# Reading a nanobody interface on a Hahella hydrolase

The surface this nanobody covers is a largely hydrophobic patch with charged residues at its edges, formed by helices, strands and loops. It belongs to a predicted metal-dependent hydrolase from Hahella, and the sequence shown may be one domain of that protein.

Target: MTNNASAINLRTHPALDLQYQLLRSSRRKSVVIEVHRDQSVKVRAPLRVSQRDIHRLLGEKIHWIRMQQHKQALLPQPQQAPGYTADSRHYFMGAEFSLTYQSGLRTLALTEDGRICLPGRYQENPAQAEKYLNTWYRNQAQVLLEERLALWNERIAAWNVVQPTLRLRVMRRYWGSCNRKGMITLNVNLVKIPLPLMDYVVTHELCHLREMNHSPRFYALQEQLLPEWRSLRKEIRLWEQRVLP

Starting nanobody: QVQLQESGGGLVQAGGSLRLSCAASGRTSNILMMGWFRQAPGKEREFVATIRWYSGKTYYTDSVKGRFTISRDNAKNTVYLQMNSLKPDDTAVYYCAAALAINTEFYRREAYNYWGQGTQVTVSS

Here is the predicted structure of the unmutated complex.
């Protein structure tokens, strides 16, 4: 299990493919399952209820949970997600840009005055605009994160660890992960935050090539690469609310 | 938010050398590429060279390969163009450019968001 700054209290039920947030309280007498408007699942539980018992209850209620998630998915919720209409706000490299549309433009352009200009043909089709912009983000992330990973991987040459491979994914809860074979998965949304925070995530996942658990030894490795890691960890948590769905 | 200031232009004999500098100021942490374009009288502005700011990877137009070298100085937020073996055809106003995004068509002016005012390079025969 990988732990990063974006995954506080997030749990996964392995048999059900269900992510949920666990909140424990000494004053609670029973487990409560909430399905929220964003389809997220929150479990409120007494301190003494075991993880195994929580997973059993989730299994018993999974049909109800999925039905509630489906109902929430059918509700119109345009207020909280960034839109793809003109003047919608979007981030890149830690800067906020306003979305615009320009007749005759062939490809996406950034402007010095802080706009992301999309080709005008997408203005009346928000699904196509979303796909176009997300493809652009993925292309930027591919180049930038490959370069950052290569840079930091050179710095750990003396660690004599398996050489990492990179996979990009759009993820809701995590900035990255690393498996035992050295595949590092990085969130495409990293390209929306400042470069030092990208480096924080990259170095965090590289440390997993040597230490799978978040032990004192793990943090000693991260401190060797990024002495300021504690302040970066605090800062990235603020960015989670700006750029993660 | 980013200002670019070129320097180092001038008059030089064919076969000579010049070194152009472009200092970036303002919010330079968001710059991903910096490069040089040039414009001869009556011609369109054309790509010369660019460098990816963080990796240092460089690209050149064919007519300058082997003669021009683009480099960067991180401490000064400055990009350089070392121009050797200059030819009269290199005579132009040279513009520094900076991009906020990486573009596979880095040779196009539309890939760049900020521009300097230009510096004249004149190569006499």
């Amino acid at each position: 299990m990988t732990n990063n700054a974006s995954a506080i209290n997030l749990r996964t039920h392995p048999a059900l493919d269900l992510q949920y947030q666990l909140l424990r309280s000494s004053r609670r007498k029973s487990v409560v399952i909430e399905v929220h408007r964003d389809q997220s699942v929150k479990v409120r539980a007494p301190l003494r209820v075991s993880q195994r018992d929580i997973h059993r209850l989730l299994g018993e209620k999974i049909h109800w949970i999925r039905m509630q998630q489906h109902k929430q998915a059918l509700l119109p919720q345009p207020q909280q997600a960034p839109g793809y209409t003109a003047d919608s706000r979007h981030y890149f490299m830690g800067a906020e840009f306003s979305l615009t549309y320009q007749s005759g433009l062939r490809t996406l352009a950034l402007t010095e005055d802080g706009r992301i200009c999309l080709p005008g043909r997408y203005q009346e089709n928000p699904a196509q605009a979303e796909k176009y912009l997300n493809t652009w983000y993925r292309n930027q992330a591919q180049v930038l994160l490959e370069e950052r990973l290569a840079l930091w991987n050179e710095r750990i040459a003396a660690w004599n660890v398996v050489q990492p491979t990179l996979r990009l994914r759009v993820m809701r809860r995590y900035w990255g992960s690393c498996n035992r074979k050295g595949m590092i998965t990085l969130n495409v949304n990293l390209v929306k935050i400042p470069l030092p925070l990208m480096d924080y995530v990259v170095t965090h996942e590289l440390c997993h090539l040597r230490e799978m658990n978040h032990s004192p030894r793990f943090y000693a490795l991260q401190e060797q690469l990024l002495p300021e890691w504690r302040s970066l960890r605090k800062e990235i948590r603020l960015w989670e609310q700006r750029v993660l769905p | 938010q980013v200002q670019l200031q070129e320097s180092g232009g001038g008059l030089v004999q064919a076969g000579g050398s010049l070194r152009l500098s472009c200092a970036a100021s303002g919010r330079t942490s968001n710059i991903l590429m910096m490069g040089w374009f040039r414009q001869a009288p009556g011609k369109e502005r054309e790509f010369v060279a660019t460098i990816r700011w963080y990796s240092g990877k460089t690209y050149y137009t064919d007519s300058v390969k082997g003669r021009f070298t683009i480099s960067r100085d991180n401490a000064k937020n400055t990009v350089y163009l070392q121009m050797n073996s200059l030819k009269p055809d290199d005579t132009a106003v040279y513009y520094c450019a900076a991009a906020l995004a990486i573009n596979t068509e880095f040779y196009r002016r539309e890939a760049y968001n900020y521009w300097g005012q230009g510096t004249q390079v004149t190569v006499s025969s």

Residues are numbered sequentially along each chain, without an antibody numbering scheme. Every structure and outcome here is computed, and none has been checked by experiment.

At the start, the binder's CDR1 loop touches target F92, M93 and L144, and CDR2 reaches target E147 and L195. CDR3 spans both the target's helical residues W136, Q140, V143 and L144 and its stretch from R106 to E112. Each design makes replacements in the binder and is compared with the reference, the best design so far.

## 1. L32G/Y54W/S55T

Q: What follows from L32G in CDR1 together with Y54W/S55T in CDR2?

A: The design is far inferior by the score. In the reference, binder L32 rests on target F92, M93 and L144, binder Y54 lies against target L195, and binder S55 hydrogen-bonds to target E147. Glycine removes a hydrophobic side chain, while tryptophan and threonine add bulk. The variant cannot be placed reliably on the target, so its contacts are unknown and no single replacement can be blamed.

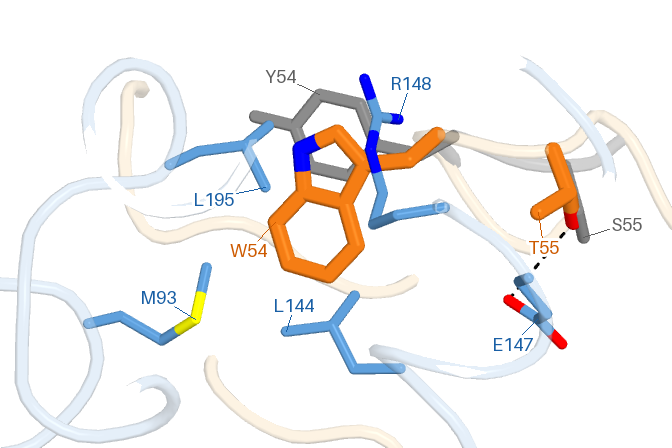
Y54W/S55T near target E147, R148 and L195, with old side chains in gray, new ones in orange and target residues in blue. Each close-up shows one of several predicted models, with close polar atoms joined by dashes; the description keeps to bonds found in a majority of the models.

## 2. L32I/Y54E/L100F

Q: How does L32I/Y54E/L100F, with a replacement in each CDR, compare?

A: The calculation disfavors it. Binder I32 keeps target M93 and L144 but loses F92. Binder E54 trades the packing on target L195 for a salt bridge with R148, and binder F100 touches target F97 as well as L110. The new contacts may not repay the lost hydrophobic ones, since an exposed salt bridge competes with water. The starting design remains the reference.

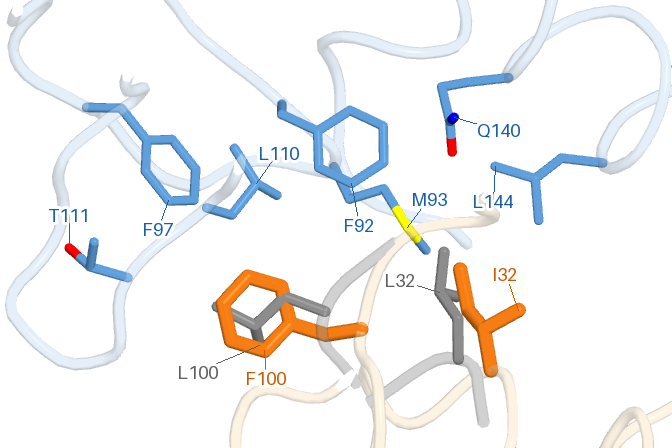
L100F and L32I beside target F92, M93, F97, L110 and L144.

## 3. S55L/A101L/I102V

Q: What happens when S55L in CDR2 accompanies A101L/I102V in CDR3?

A: The result is a large predicted loss. In the reference, binder A101 sits against target F92 and W136, while binder I102 contacts V143 and L144 and hydrogen-bonds through its backbone to Q140. Valine shortens that side chain, leucine enlarges position 101, and leucine at 55 has no hydroxyl to offer target E147. The model finds no dependable arrangement for the complex, leaving the cause open.

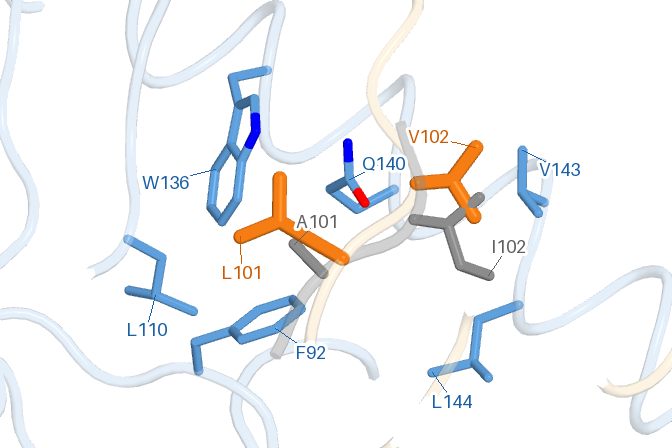
A101L/I102V with target F92, W136, Q140, V143 and L144.

## 4. L100E/A101Y

Q: How does the CDR3 pair L100E/A101Y fare?

A: It is superior by the score and becomes the reference. Binder Y101 keeps alanine's contacts with target F92 and W136, extends to A109 and L110, and hydrogen-bonds to the L110 backbone. Binder E100 only grazes the surface where leucine rested on target L110. Tyrosine, with a ring suited to aromatic neighbors and a polar tip, is the likelier source of the gain, though it is not tested alone.

Other contacts shift too. Binder N30 gains a hydrogen bond to the target M93 backbone, and binder N113 now touches target T111. Binder L32 leaves target F92, and binder S55 and N113 lose their hydrogen bonds.

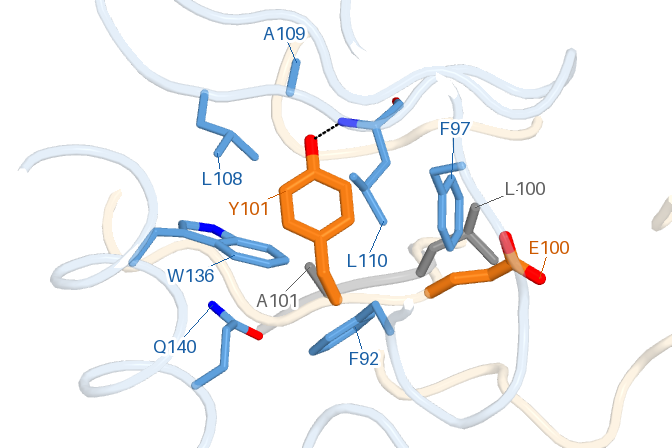
A101Y/L100E among target F92, F97, A109, L110 and W136.

## 5. Y54K/S55D/I102L

Q: What is the effect of Y54K/S55D in CDR2 with I102L in CDR3?

A: The calculation strongly disfavors it, and the design is dropped. Lysine replaces the binder ring lying on target L195, aspartate brings a negative charge to a position beside target E147, and leucine reshapes the side chain on target V143. Charge repulsion and poorer packing are both plausible, but the predicted complex is too uncertain to show either.

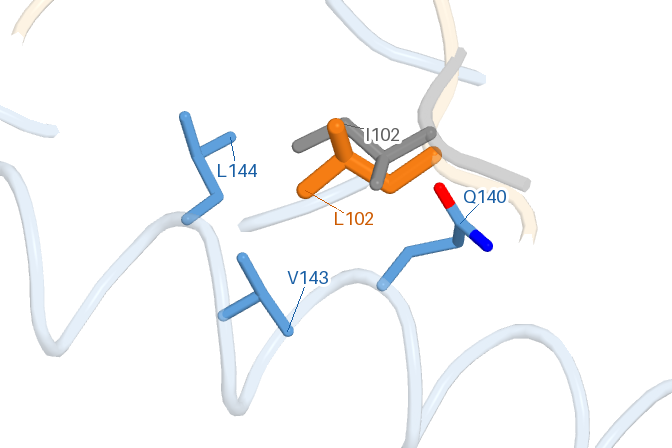
I102L next to target Q140, V143 and L144.

## 6. L32F

Q: What does L32F do on its own in CDR1?

A: It brings a large predicted loss and is not kept. Binder F32 touches target M93 and L144, just as leucine does, so the local contacts do not explain the drop. Elsewhere, binder Y101 loses its hydrogen bond to the target L110 backbone. One possibility is that the larger ring nudges CDR3 out of position.

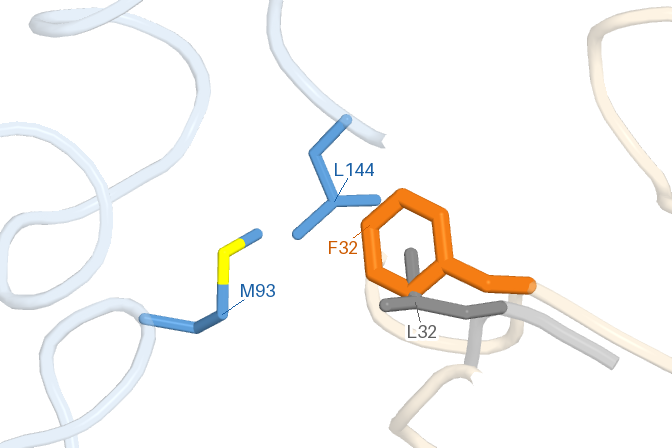
L32F against target M93 and L144.

## 7. N30Y/Y54A/N113L

Q: Where does N30Y/Y54A/N113L, spread over all three CDRs, stand?

A: It stands far below the reference by the score. Binder N30 hydrogen-bonds to the target M93 backbone in the reference, Y54 covers target L195, and N113 lies on target L110 and T111. The replacements remove both amide side chains and cut the ring at 54 down to a methyl group. No trustworthy binding geometry emerges, so their effects cannot be separated.

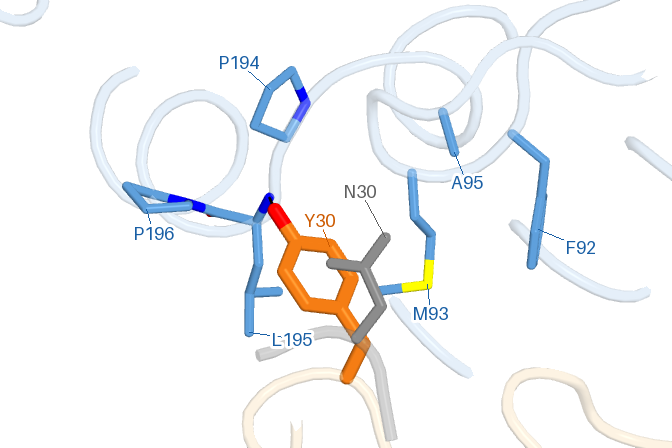
N30Y in the neighborhood of target F92, M93 and L195.

## 8. N30D/S55K/Y101W

Q: How does the calculation treat N30D/S55K/Y101W, again one replacement per CDR?

A: It disfavors the design by a wide margin. Aspartate lacks the amide hydrogens that binder N30 can offer the target M93 backbone. Tryptophan at 101 is bulkier than tyrosine and has no hydroxyl for the target L110 backbone. Lysine at 55 could in principle pair with target E147, but the variant has no convincing placement in which to check this. The reference stays.

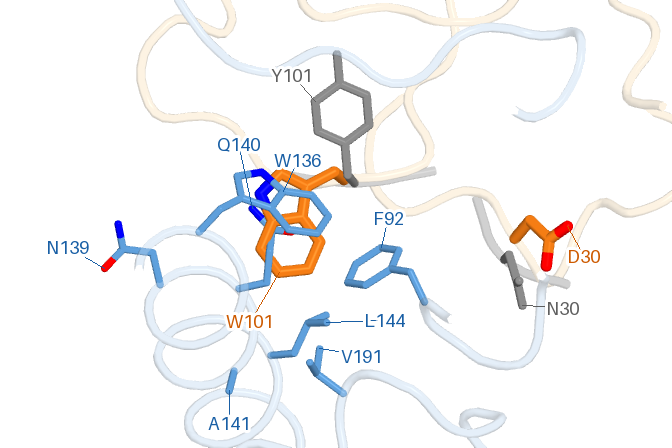
Y101W/N30D, with the variant laid onto the earlier design's pose, near target F92, W136, Q140 and L144.

## 9. Y101G/I102V/N113A

Q: What comes of Y101G/I102V/N113A, all in CDR3?

A: The design is markedly inferior by the score and is set aside. Binder G101 merely brushes target F92, L110 and Q140, giving up tyrosine's broad packing and its hydrogen bond. Binder V102 preserves isoleucine's contacts with target Q140 and V143, and binder A113 keeps target T111 but loses L110. Binder S55 regains its hydrogen bond to target E147. The emptied space at 101 is the most likely cause, although the other replacements may contribute.

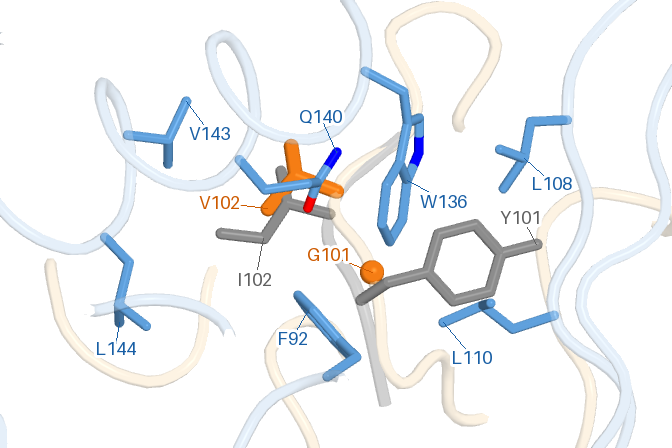
Y101G/I102V with target F92, L110, W136, Q140 and V143.

## 10. I102Y

Q: What changes with I102Y alone in CDR3?

A: There is a large predicted gain, and this design becomes the reference. Binder Y102 keeps the backbone hydrogen bond to target Q140 and the contact with V143. It adds packing on target Q140 and L144 and a hydrogen bond to E147, with which binder S55 also bonds again. Tyrosine appears to suit this helix because its ring covers the hydrophobic face while its hydroxyl reaches the carboxylate beyond.

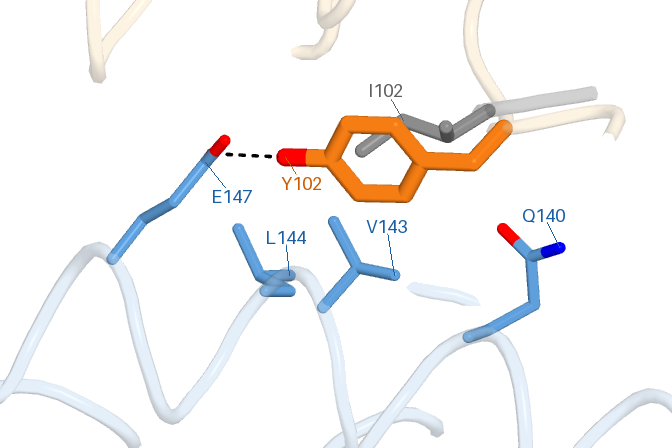
I102Y alongside target Q140, V143, L144 and E147.

## 11. T104E

Q: How does T104E in CDR3 compare with the reference?

A: The two are about level by the score, and the reference keeps threonine. Neither side chain makes a lasting contact with the target, which probably explains why the new charge matters little. Binder Y102 picks up packing on target E147, without a clear predicted benefit.

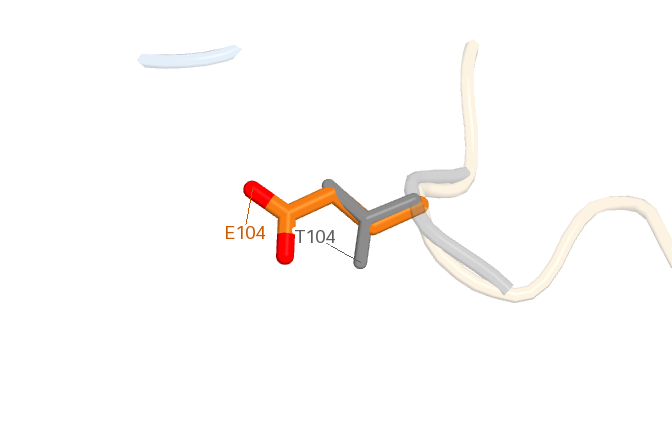
T104E, with no target residue close enough to be drawn.

## 12. R108Y

Q: What is the outcome of R108Y in CDR3?

A: The calculation disfavors it, so arginine stays. Binder R108 lies against target R106, bringing like charges together. Tyrosine keeps the contact and removes the apparent repulsion, so the contacts do not account for the loss. Arginine might help shape the binder's own loop, but that is conjecture.

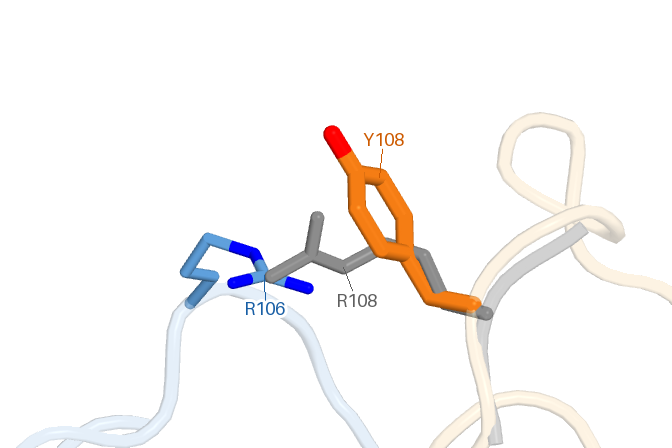
R108Y beside target R106.

## 13. Y102M

Q: How does Y102M in CDR3 fare?

A: It is far inferior by the score and is discarded. Binder M102 retains the backbone hydrogen bond to target Q140 and the contact with V143, but loses the packing on Q140 and L144. Both binder positions 102 and 55 lose their hydrogen bonds to target E147. Methionine thus resembles the earlier isoleucine, suggesting that hydrophobicity alone cannot replace tyrosine's ring and hydroxyl.

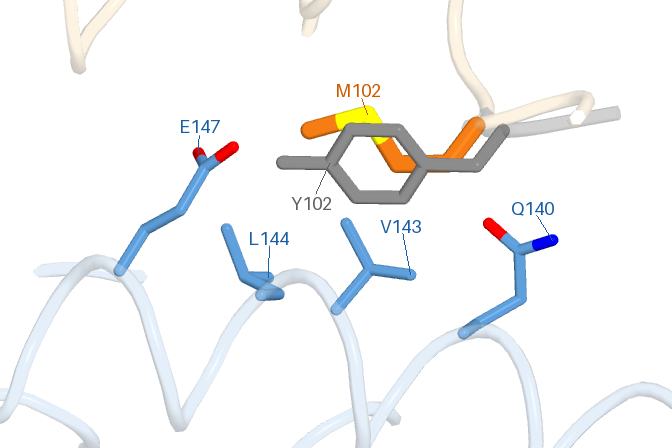
Y102M with target Q140, V143, L144 and E147.

## 14. E100L/N103P/A111L

Q: What results from E100L/N103P/A111L in CDR3?

A: The calculation favors it, and it becomes the reference. Restored binder L100 rests on target L110 and E112, where glutamate made only glancing contacts. Binder L111 reaches target A109, whereas alanine had no stable partner. Binder P103 gives up asparagine's faint touch on target T107 and L108, and may stiffen the loop.

Elsewhere, binder L32, R52 and Y54 gain packing on target F92, V143 and L144, respectively. Binder N30 loses its hydrogen bond, R52 its salt bridge with target E147, and N113 its packing on target L110. Broader hydrophobic contact may explain the gain, but the credit belongs to the replacements as a group.

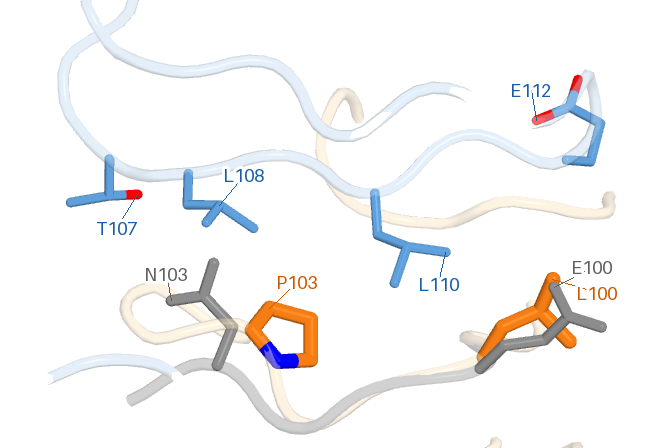
E100L/N103P near target T107, L108, L110 and E112.

## The resulting nanobody

Design 14 is the best overall. It carries A101Y/I102Y/N103P/A111L, is far superior to the start by the score, and has a confidently predicted interface.

Final nanobody: QVQLQESGGGLVQAGGSLRLSCAASGRTSNILMMGWFRQAPGKEREFVATIRWYSGKTYYTDSVKGRFTISRDNAKNTVYLQMNSLKPDDTAVYYCAAALYYPTEFYRRELYNYWGQGTQVTVSS

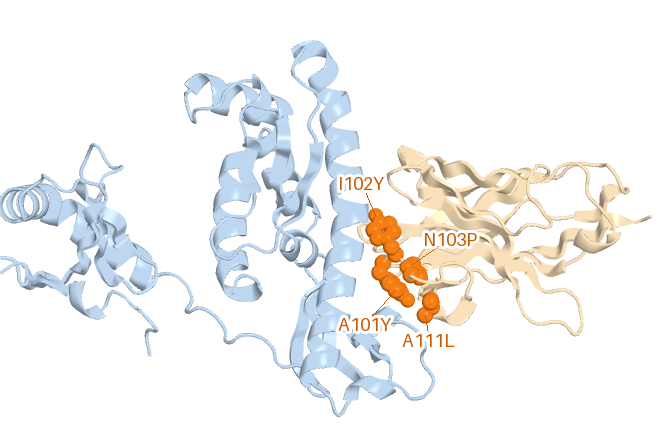
The whole final complex, with the target in pale blue, the binder in pale orange and side chains that differ from the start as orange spheres.

## What this target wants

The predictions favor neighboring tyrosines in CDR3, each combining hydrophobic packing with a hydrogen bond. Binder Y102, the best-isolated case, covers target Q140, V143 and L144 and bonds to E147. Binder Y101 lies among target F92, A109, L110 and W136 and bonds to the L110 backbone.

Around them, the favored binder has leucines at 32, 100 and 111, facing target F92 and M93, L110, and A109, respectively. It keeps Y54 over target L144, L151 and L195, and a small hydroxyl-bearing S55 beside target E147. Every design altering 54 or 55 is disfavored, though always with other replacements present.

The calculations argue against phenylalanine at binder position 32, methionine or isoleucine at 102, and tyrosine at 108. They also caution, less directly, against emptying position 101 or giving up hydrophobic coverage for a salt bridge.